User: The target is the ribosomal silencing factor RsfS from Bacteroidota: MDQTTTLLNAVIAGIQEKKGKNIATVNLSRLSGAICEYMVICEGNSPTQVSALSDSVWDFARKNAGEKPLSIEGNQTALWIGMDYGTVLVHIFMPEQREFYNLDNLWADVPVTRIPNPD

The starting minibinder is: MSKEVRRRIRNIKKLEERLEFFKEAYEELEKDPEENKDNIKIMKFVIEFIEKQLEGLKKELKELIEKEEKENQ

A model of the two together, with the target as the first chain:
Amino acid sequence: MDQTTTLLNAVIAGIQEKKGKNIATVNLSRLSGAICEYMVICEGNSPTQVSALSDSVWDFARKNAGEKPLSIEGNQTALWIGMDYGTVLVHIFMPEQREFYNLDNLWADVPVTRIPNPD
Amino acid sequence: MSKEVRRRIRNIKKLEERLEFFKEAYEELEKDPEENKDNIKIMKFVIEFIEKQLEGLKKELKELIEKEEKENQ
Repeated sequence: MDQTTTLLNAVIAGIQEKKGKNIATVNLSRLSGAICEYMVICEGNSPTQVSALSDSVWDFARKNAGEKPLSIEGNQTALWIGMDYGTVLVHIFMPEQREFYNLDNLWADVPVTRIPNPD
Repeated sequence: MSKEVRRRIRNIKKLEERLEFFKEAYEELEKDPEENKDNIKIMKFVIEFIEKQLEGLKKELKELIEKEEKENQ
């Protein structure tokens, strides 16, 4: 399994660990000239949960993939946290910000995988 | 013009439209830079990311068109 897929799985697991909702992965790996392979988008129901999701992603990426991010932005308000892992970009939103920015549909003709919320 | 070239042009156009949306959203955030400080930083990153991706996509499109033109001579 390649390192990007290992990281992607770790990111998803970290989101699920803290009950992140509406997880979407945008597969950019088949776009010529793409500077990243995946964008992962999810949401939390409060700034506290958004922050906890970011912490969990950090832990899982470190433990399961041996990766730490190049940058993290948005921690102060936790309405939208971006975590840049190079090949994987993670966006954690409050629902209103997610709807407004609509990153899920930023590209035409790329596969978007939606991961079911656990019951 | 090949099907692949048309597909790439369509994808670039859609990404350019989204870039304009993010630039407009950025301008709104800058109206209150102290309140929006964190989101301004994320927005700058997203805009720069999209611009870099567009640059790469446009370069590869140009190369594909040139390749197909040579093959048709």

How does it sit?

Reply: Two binder helices form the interface. On helix 1, L15, R18, F21 and F22 lie along the target's F100 to W107 stretch. On helix 2, I42, M43 and V46 gather around target W80, a strand residue, while F49 reaches target I35 and W107. All structures here are computed, and every effect on binding comes from a calculation, not an experiment.

User: What does I50M do in helix 2?

Reply: Predicted affinity is essentially unchanged. Methionine rests against target L106 as isoleucine does, while binder L15 loses touch with that residue. The start remains the current lead.

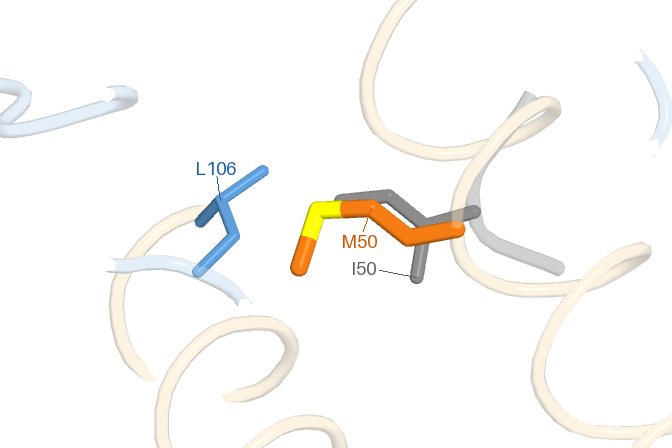
I50M beside target L106, with the old side chain gray, the new one orange and target residues blue. Only one of the repeated predictions is pictured each time, with dashes for its possible hydrogen bonds; only those that persist from model to model count as bonds in the text.

User: And F21L, in helix 1?

Reply: It ranks worse and is dropped. Binder F21 lies against F100 and Y101 on a target helix, and leucine may be too small to replace that ring. The variant cannot be placed reliably, so its contacts are unknown.

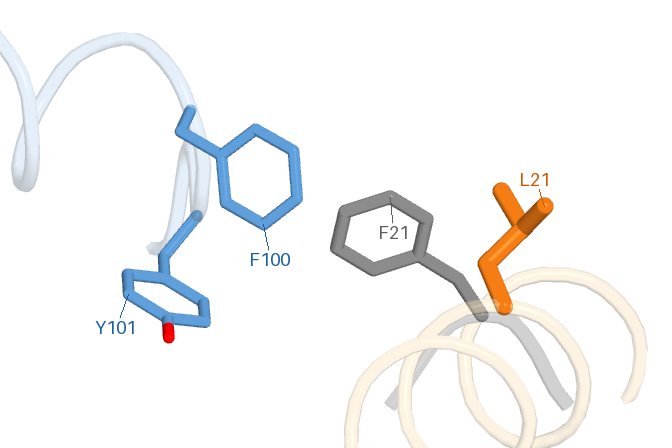
F21L with target F100 and Y101.

User: What about A25L, a turn further along?

Reply: The ranking hardly moves, so alanine stays. Leucine presses on target F100 and Y101, which alanine only grazes. Elsewhere, binder L57 gains target L31, while binder Q53 loses its packing against target W107, so gains and losses may cancel.

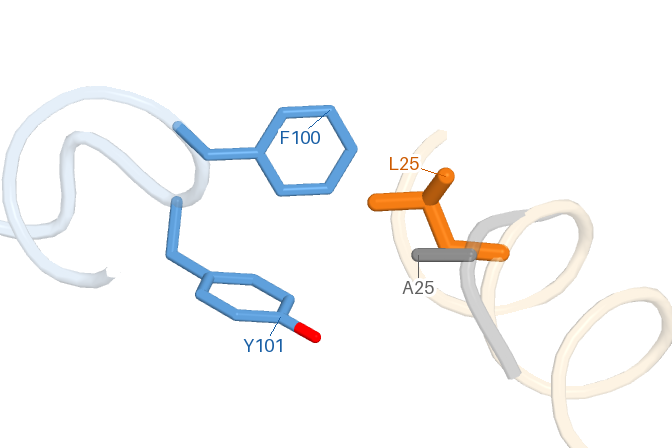
A25L with target F100 and Y101.

User: How does F49I fare in helix 2?

Reply: It ranks about level and is not kept. Isoleucine retains target I35 and W107 but gives up C36, M39 and L89. Among other shifts, binder D38 leaves target Q76 and nears the like-charged target E73. The ring's wider reach appears dispensable.

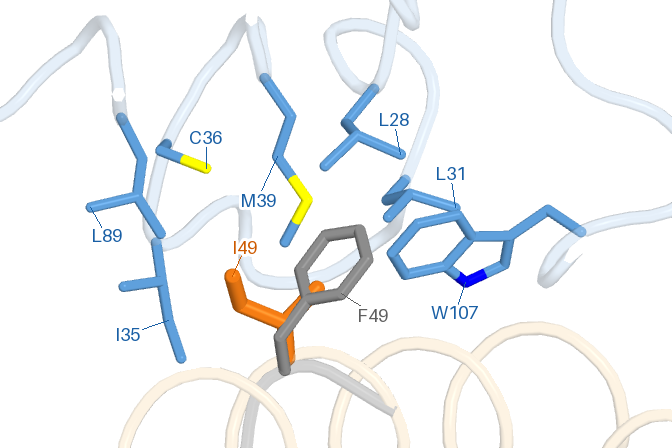
F49I with the old binder overlaid on the new pose, near target I35, C36, M39, L89 and W107.

User: What happens with F21M/F45I, one change in each helix?

Reply: Predicted affinity decreases, so both rings stay. Binder F21 normally meets target F100 and Y101, and binder F45 meets target D84 and L89. Losing aromatic surface may hurt, but the variant's placement is uncertain and neither change can be blamed alone.

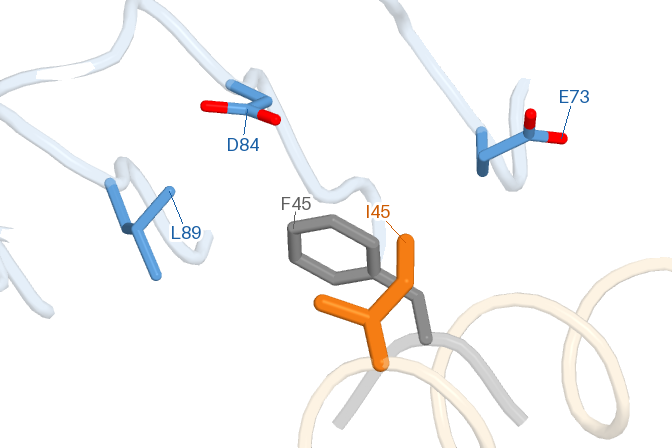
F45I with target E73, D84 and L89.

User: And F22S/L57F?

Reply: This pair ranks worse and is set aside, with no dependable model of the complex. Small, polar serine probably cannot replace binder F22 against target Y101 and L103. However, the extra bulk at helix 2 position 57, beside target loop residues S32 and G33, could also matter.

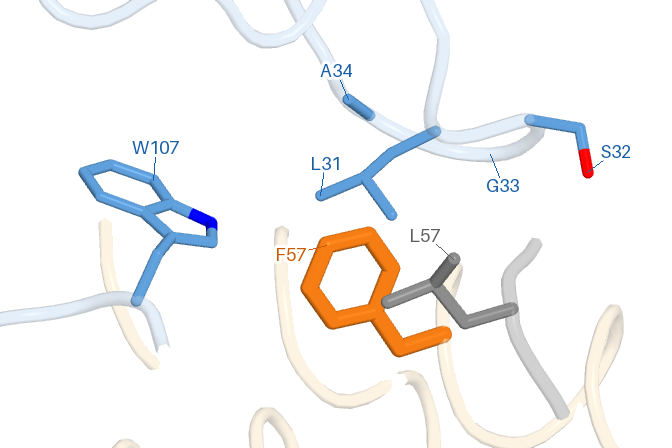
L57F with target L31 to A34 and W107.

User: What about F22V/F45P?

Reply: Predicted affinity decreases, and the start is still the current lead. The variant removes rings facing target Y101, L103, D84 and L89, and proline may distort helix 2. These are inferences, since how the variant sits is unresolved.

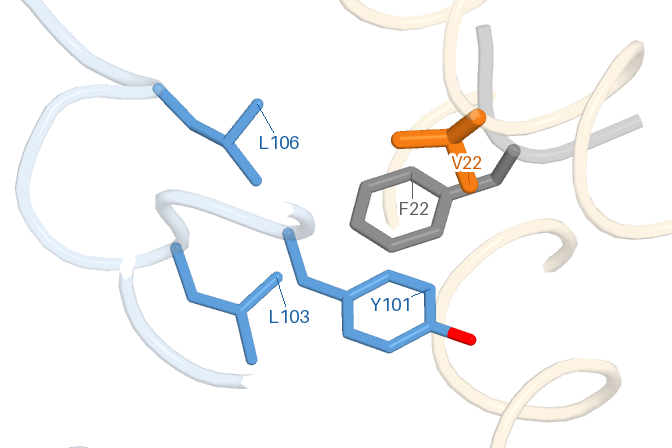
F22V with target Y101, L103 and L106.

User: What does I42Y do in helix 2?

Reply: It ranks worse and is discarded. Isoleucine fits against target E73, G74 and W80, where a bulky tyrosine may lack room, though no trustworthy structure confirms this.

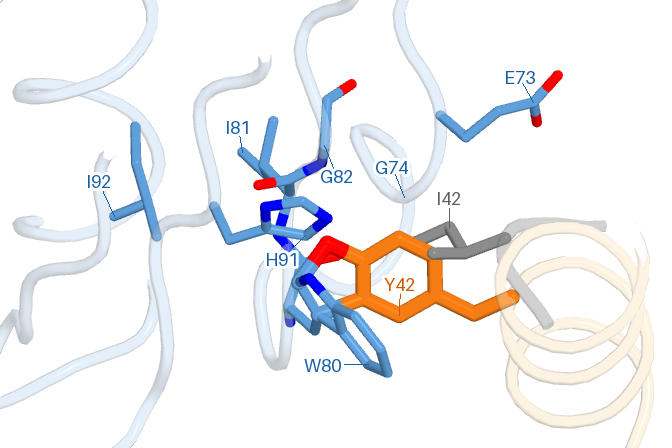
I42Y with target E73, G74, W80 and H91.

User: And K14H, in helix 1?

Reply: Predicted affinity increases, making this variant the current lead. Lysine leans on target A108, whereas histidine hydrogen-bonds to the backbone of target N105. A shorter, stiffer polar side chain may suit that loop.

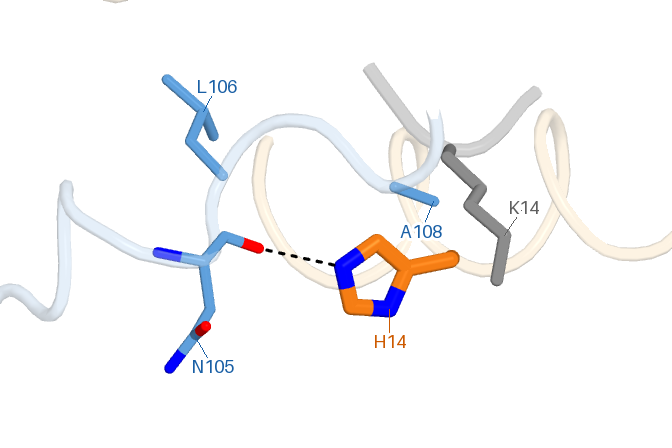
K14H with target N105, L106 and A108.

User: How does F49M/E60S, both in helix 2, compare with that?

Reply: It ranks about the same, and neither change carries forward. In the current lead, binder F49 touches target L28, A34, I35 and W107; methionine touches L89 and W107. Serine preserves glutamate's hydrogen bond to target S32, so both replacements seem adequate.

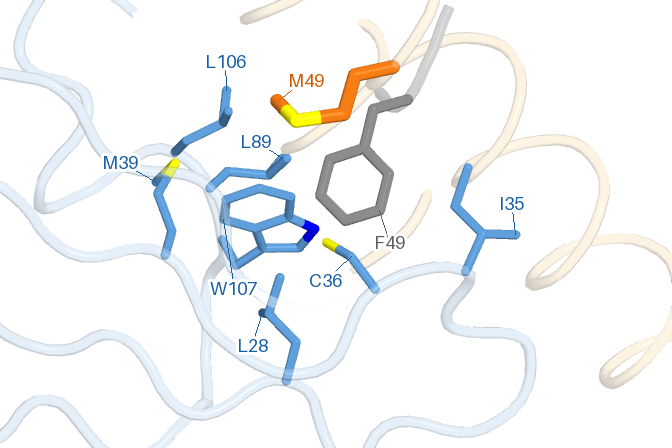
F49M with target L28, I35, L89 and W107.

User: What about I42L?

Reply: Predicted affinity increases sharply, and the change joins K14H in the current lead. Leucine contacts target E73 and W80, just as isoleucine does. New hydrogen bonds appear nearby, from binder D38 to target T77 and from binder N39 to target Q97. Moving the side chain's branch point may let helix 2 settle better, without tyrosine's bulk.

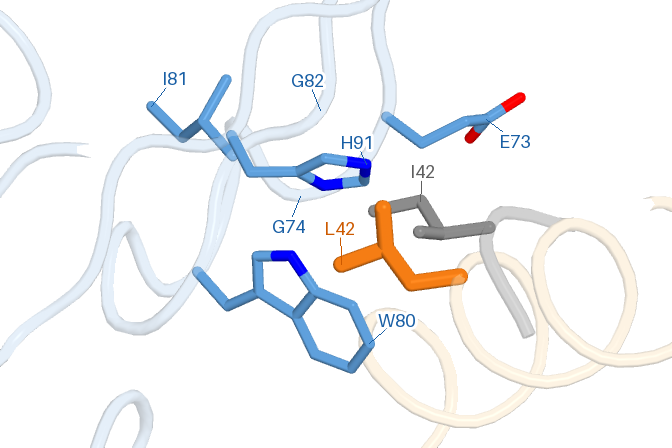
I42L with target E73, G74, W80 and H91.

User: And V46M/L57M, further along that helix?

Reply: The pair ranks better and is carried forward. Binder position 46 stays on target W80, position 57 still only brushes the target loop around S32, and binder D38 gains contact with target Q76. The longer M46 may fill space better, but the contacts explain little and neither change is isolated.

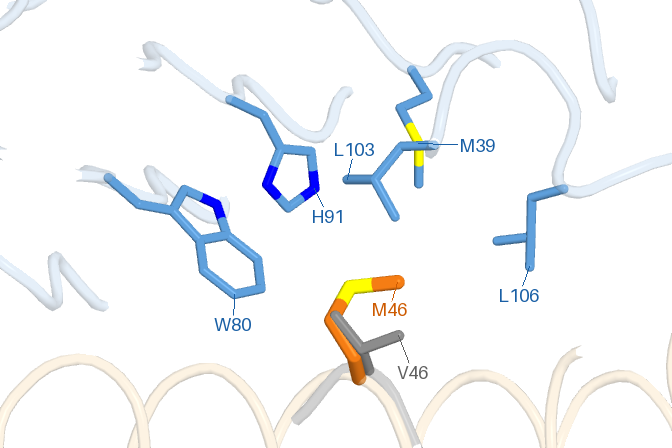
V46M with target M39, W80, H91, L103 and L106.

User: What does M43V do?

Reply: Predicted affinity increases, so valine enters the current lead. It keeps methionine's contacts with target W80 and Y101, while binder M46, one turn away, now reaches target L103. The smaller side chain may give its neighbor room.

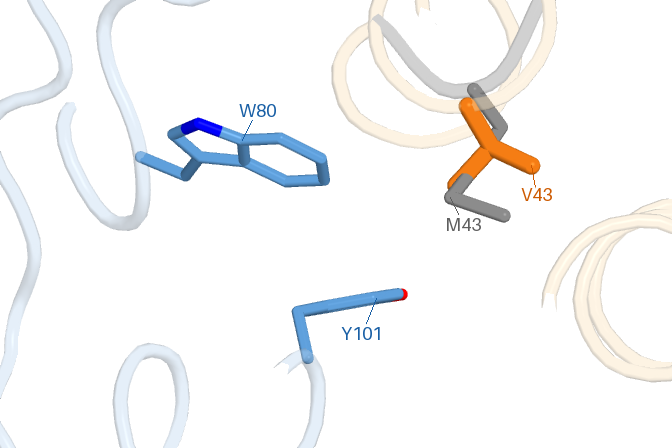
M43V with target W80 and Y101.

User: How about R18H, in helix 1?

Reply: There is little difference in rank, and arginine stays. Both residues lie against target L106, and the hydrogen bond moves from the target backbone at Y101 to that at N105, apparently an even trade.

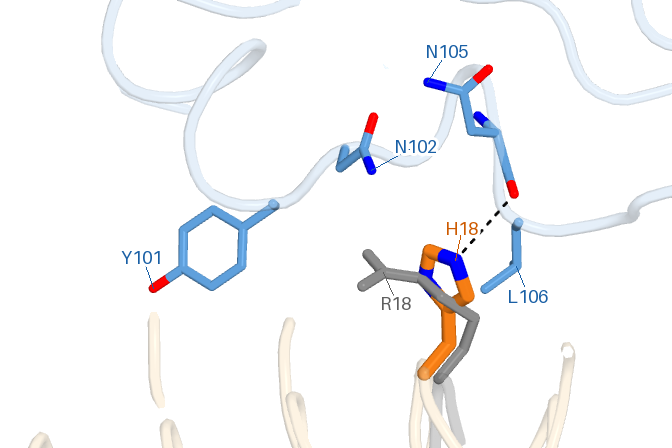
R18H with target Y101, N102, N105 and L106.

User: And H14Y?

Reply: Predicted affinity holds about steady, so histidine remains. Tyrosine keeps the hydrogen bond to the target's N105 backbone and the packing against W107 and A108, but lacks the bond to L106 that histidine makes in the current lead. Either polar ring seems to serve.

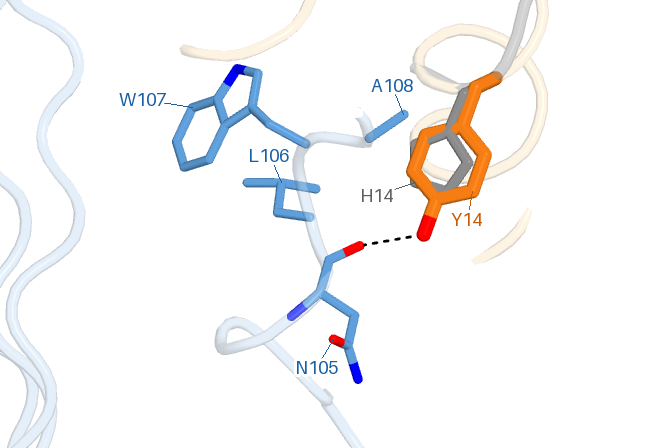
H14Y with target N105 to A108.

User: What happens with N39D, in helix 2?

Reply: It ranks worse and is not kept. Asparagine's hydrogen bond to target Q97 disappears, aspartate only skims target W80 and Y101, and binder M46 loses target L103. The site plausibly prefers a neutral amide, which can donate a hydrogen bond, to a charged carboxylate, which cannot.

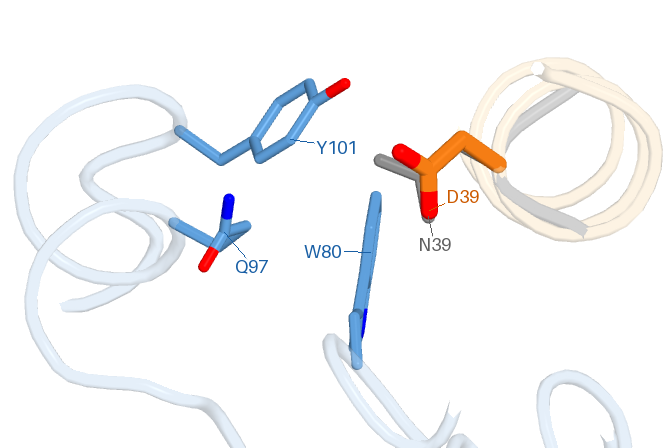
N39D with target W80, Q97 and Y101.

User: Which design ranks best overall?

Reply: The variant carrying K14H/I42L/M43V/V46M/L57M ranks far better than the start, and its interface is predicted with confidence. Its sequence is: MSKEVRRRIRNIKHLEERLEFFKEAYEELEKDPEENKDNIKLVKFMIEFIEKQLEGMKKELKELIEKEEKENQ

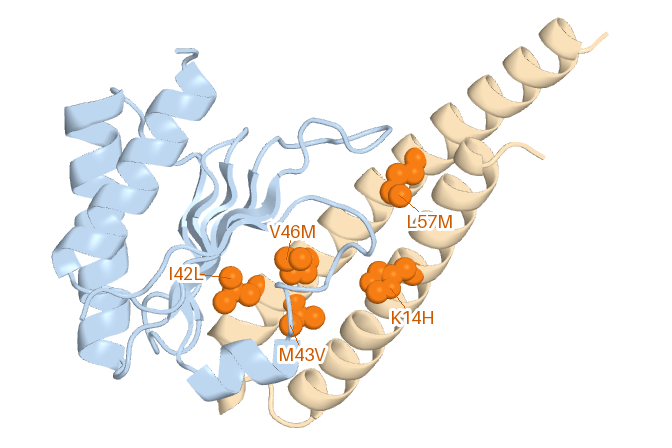
The whole final complex, with the target pale blue, the binder pale orange and side chains that differ from the start as orange spheres.

User: What does this target want from a binder?

Reply: The predictions favor well-fitted aliphatic side chains around target W80: leucine at binder position 42, valine at 43 and methionine at 46, although M46 is only assessed together with M57. Shape appears to matter greatly at 42, where leucine far outranks its isomer isoleucine.

Around that core, they favor hydrogen-bonding groups: a polar ring at binder position 14 for the target backbone at N105, and asparagine at binder position 39 for target Q97. Binder positions 18, 25, 49, 50 and 60 tolerate the replacements tried, without clear gain.

They also favor keeping binder F21 against target F100 and Y101, and probably binder F22 and F45, whose evidence comes only from paired changes. They argue against shrinking those rings, putting tyrosine at binder position 42 or placing aspartate at 39.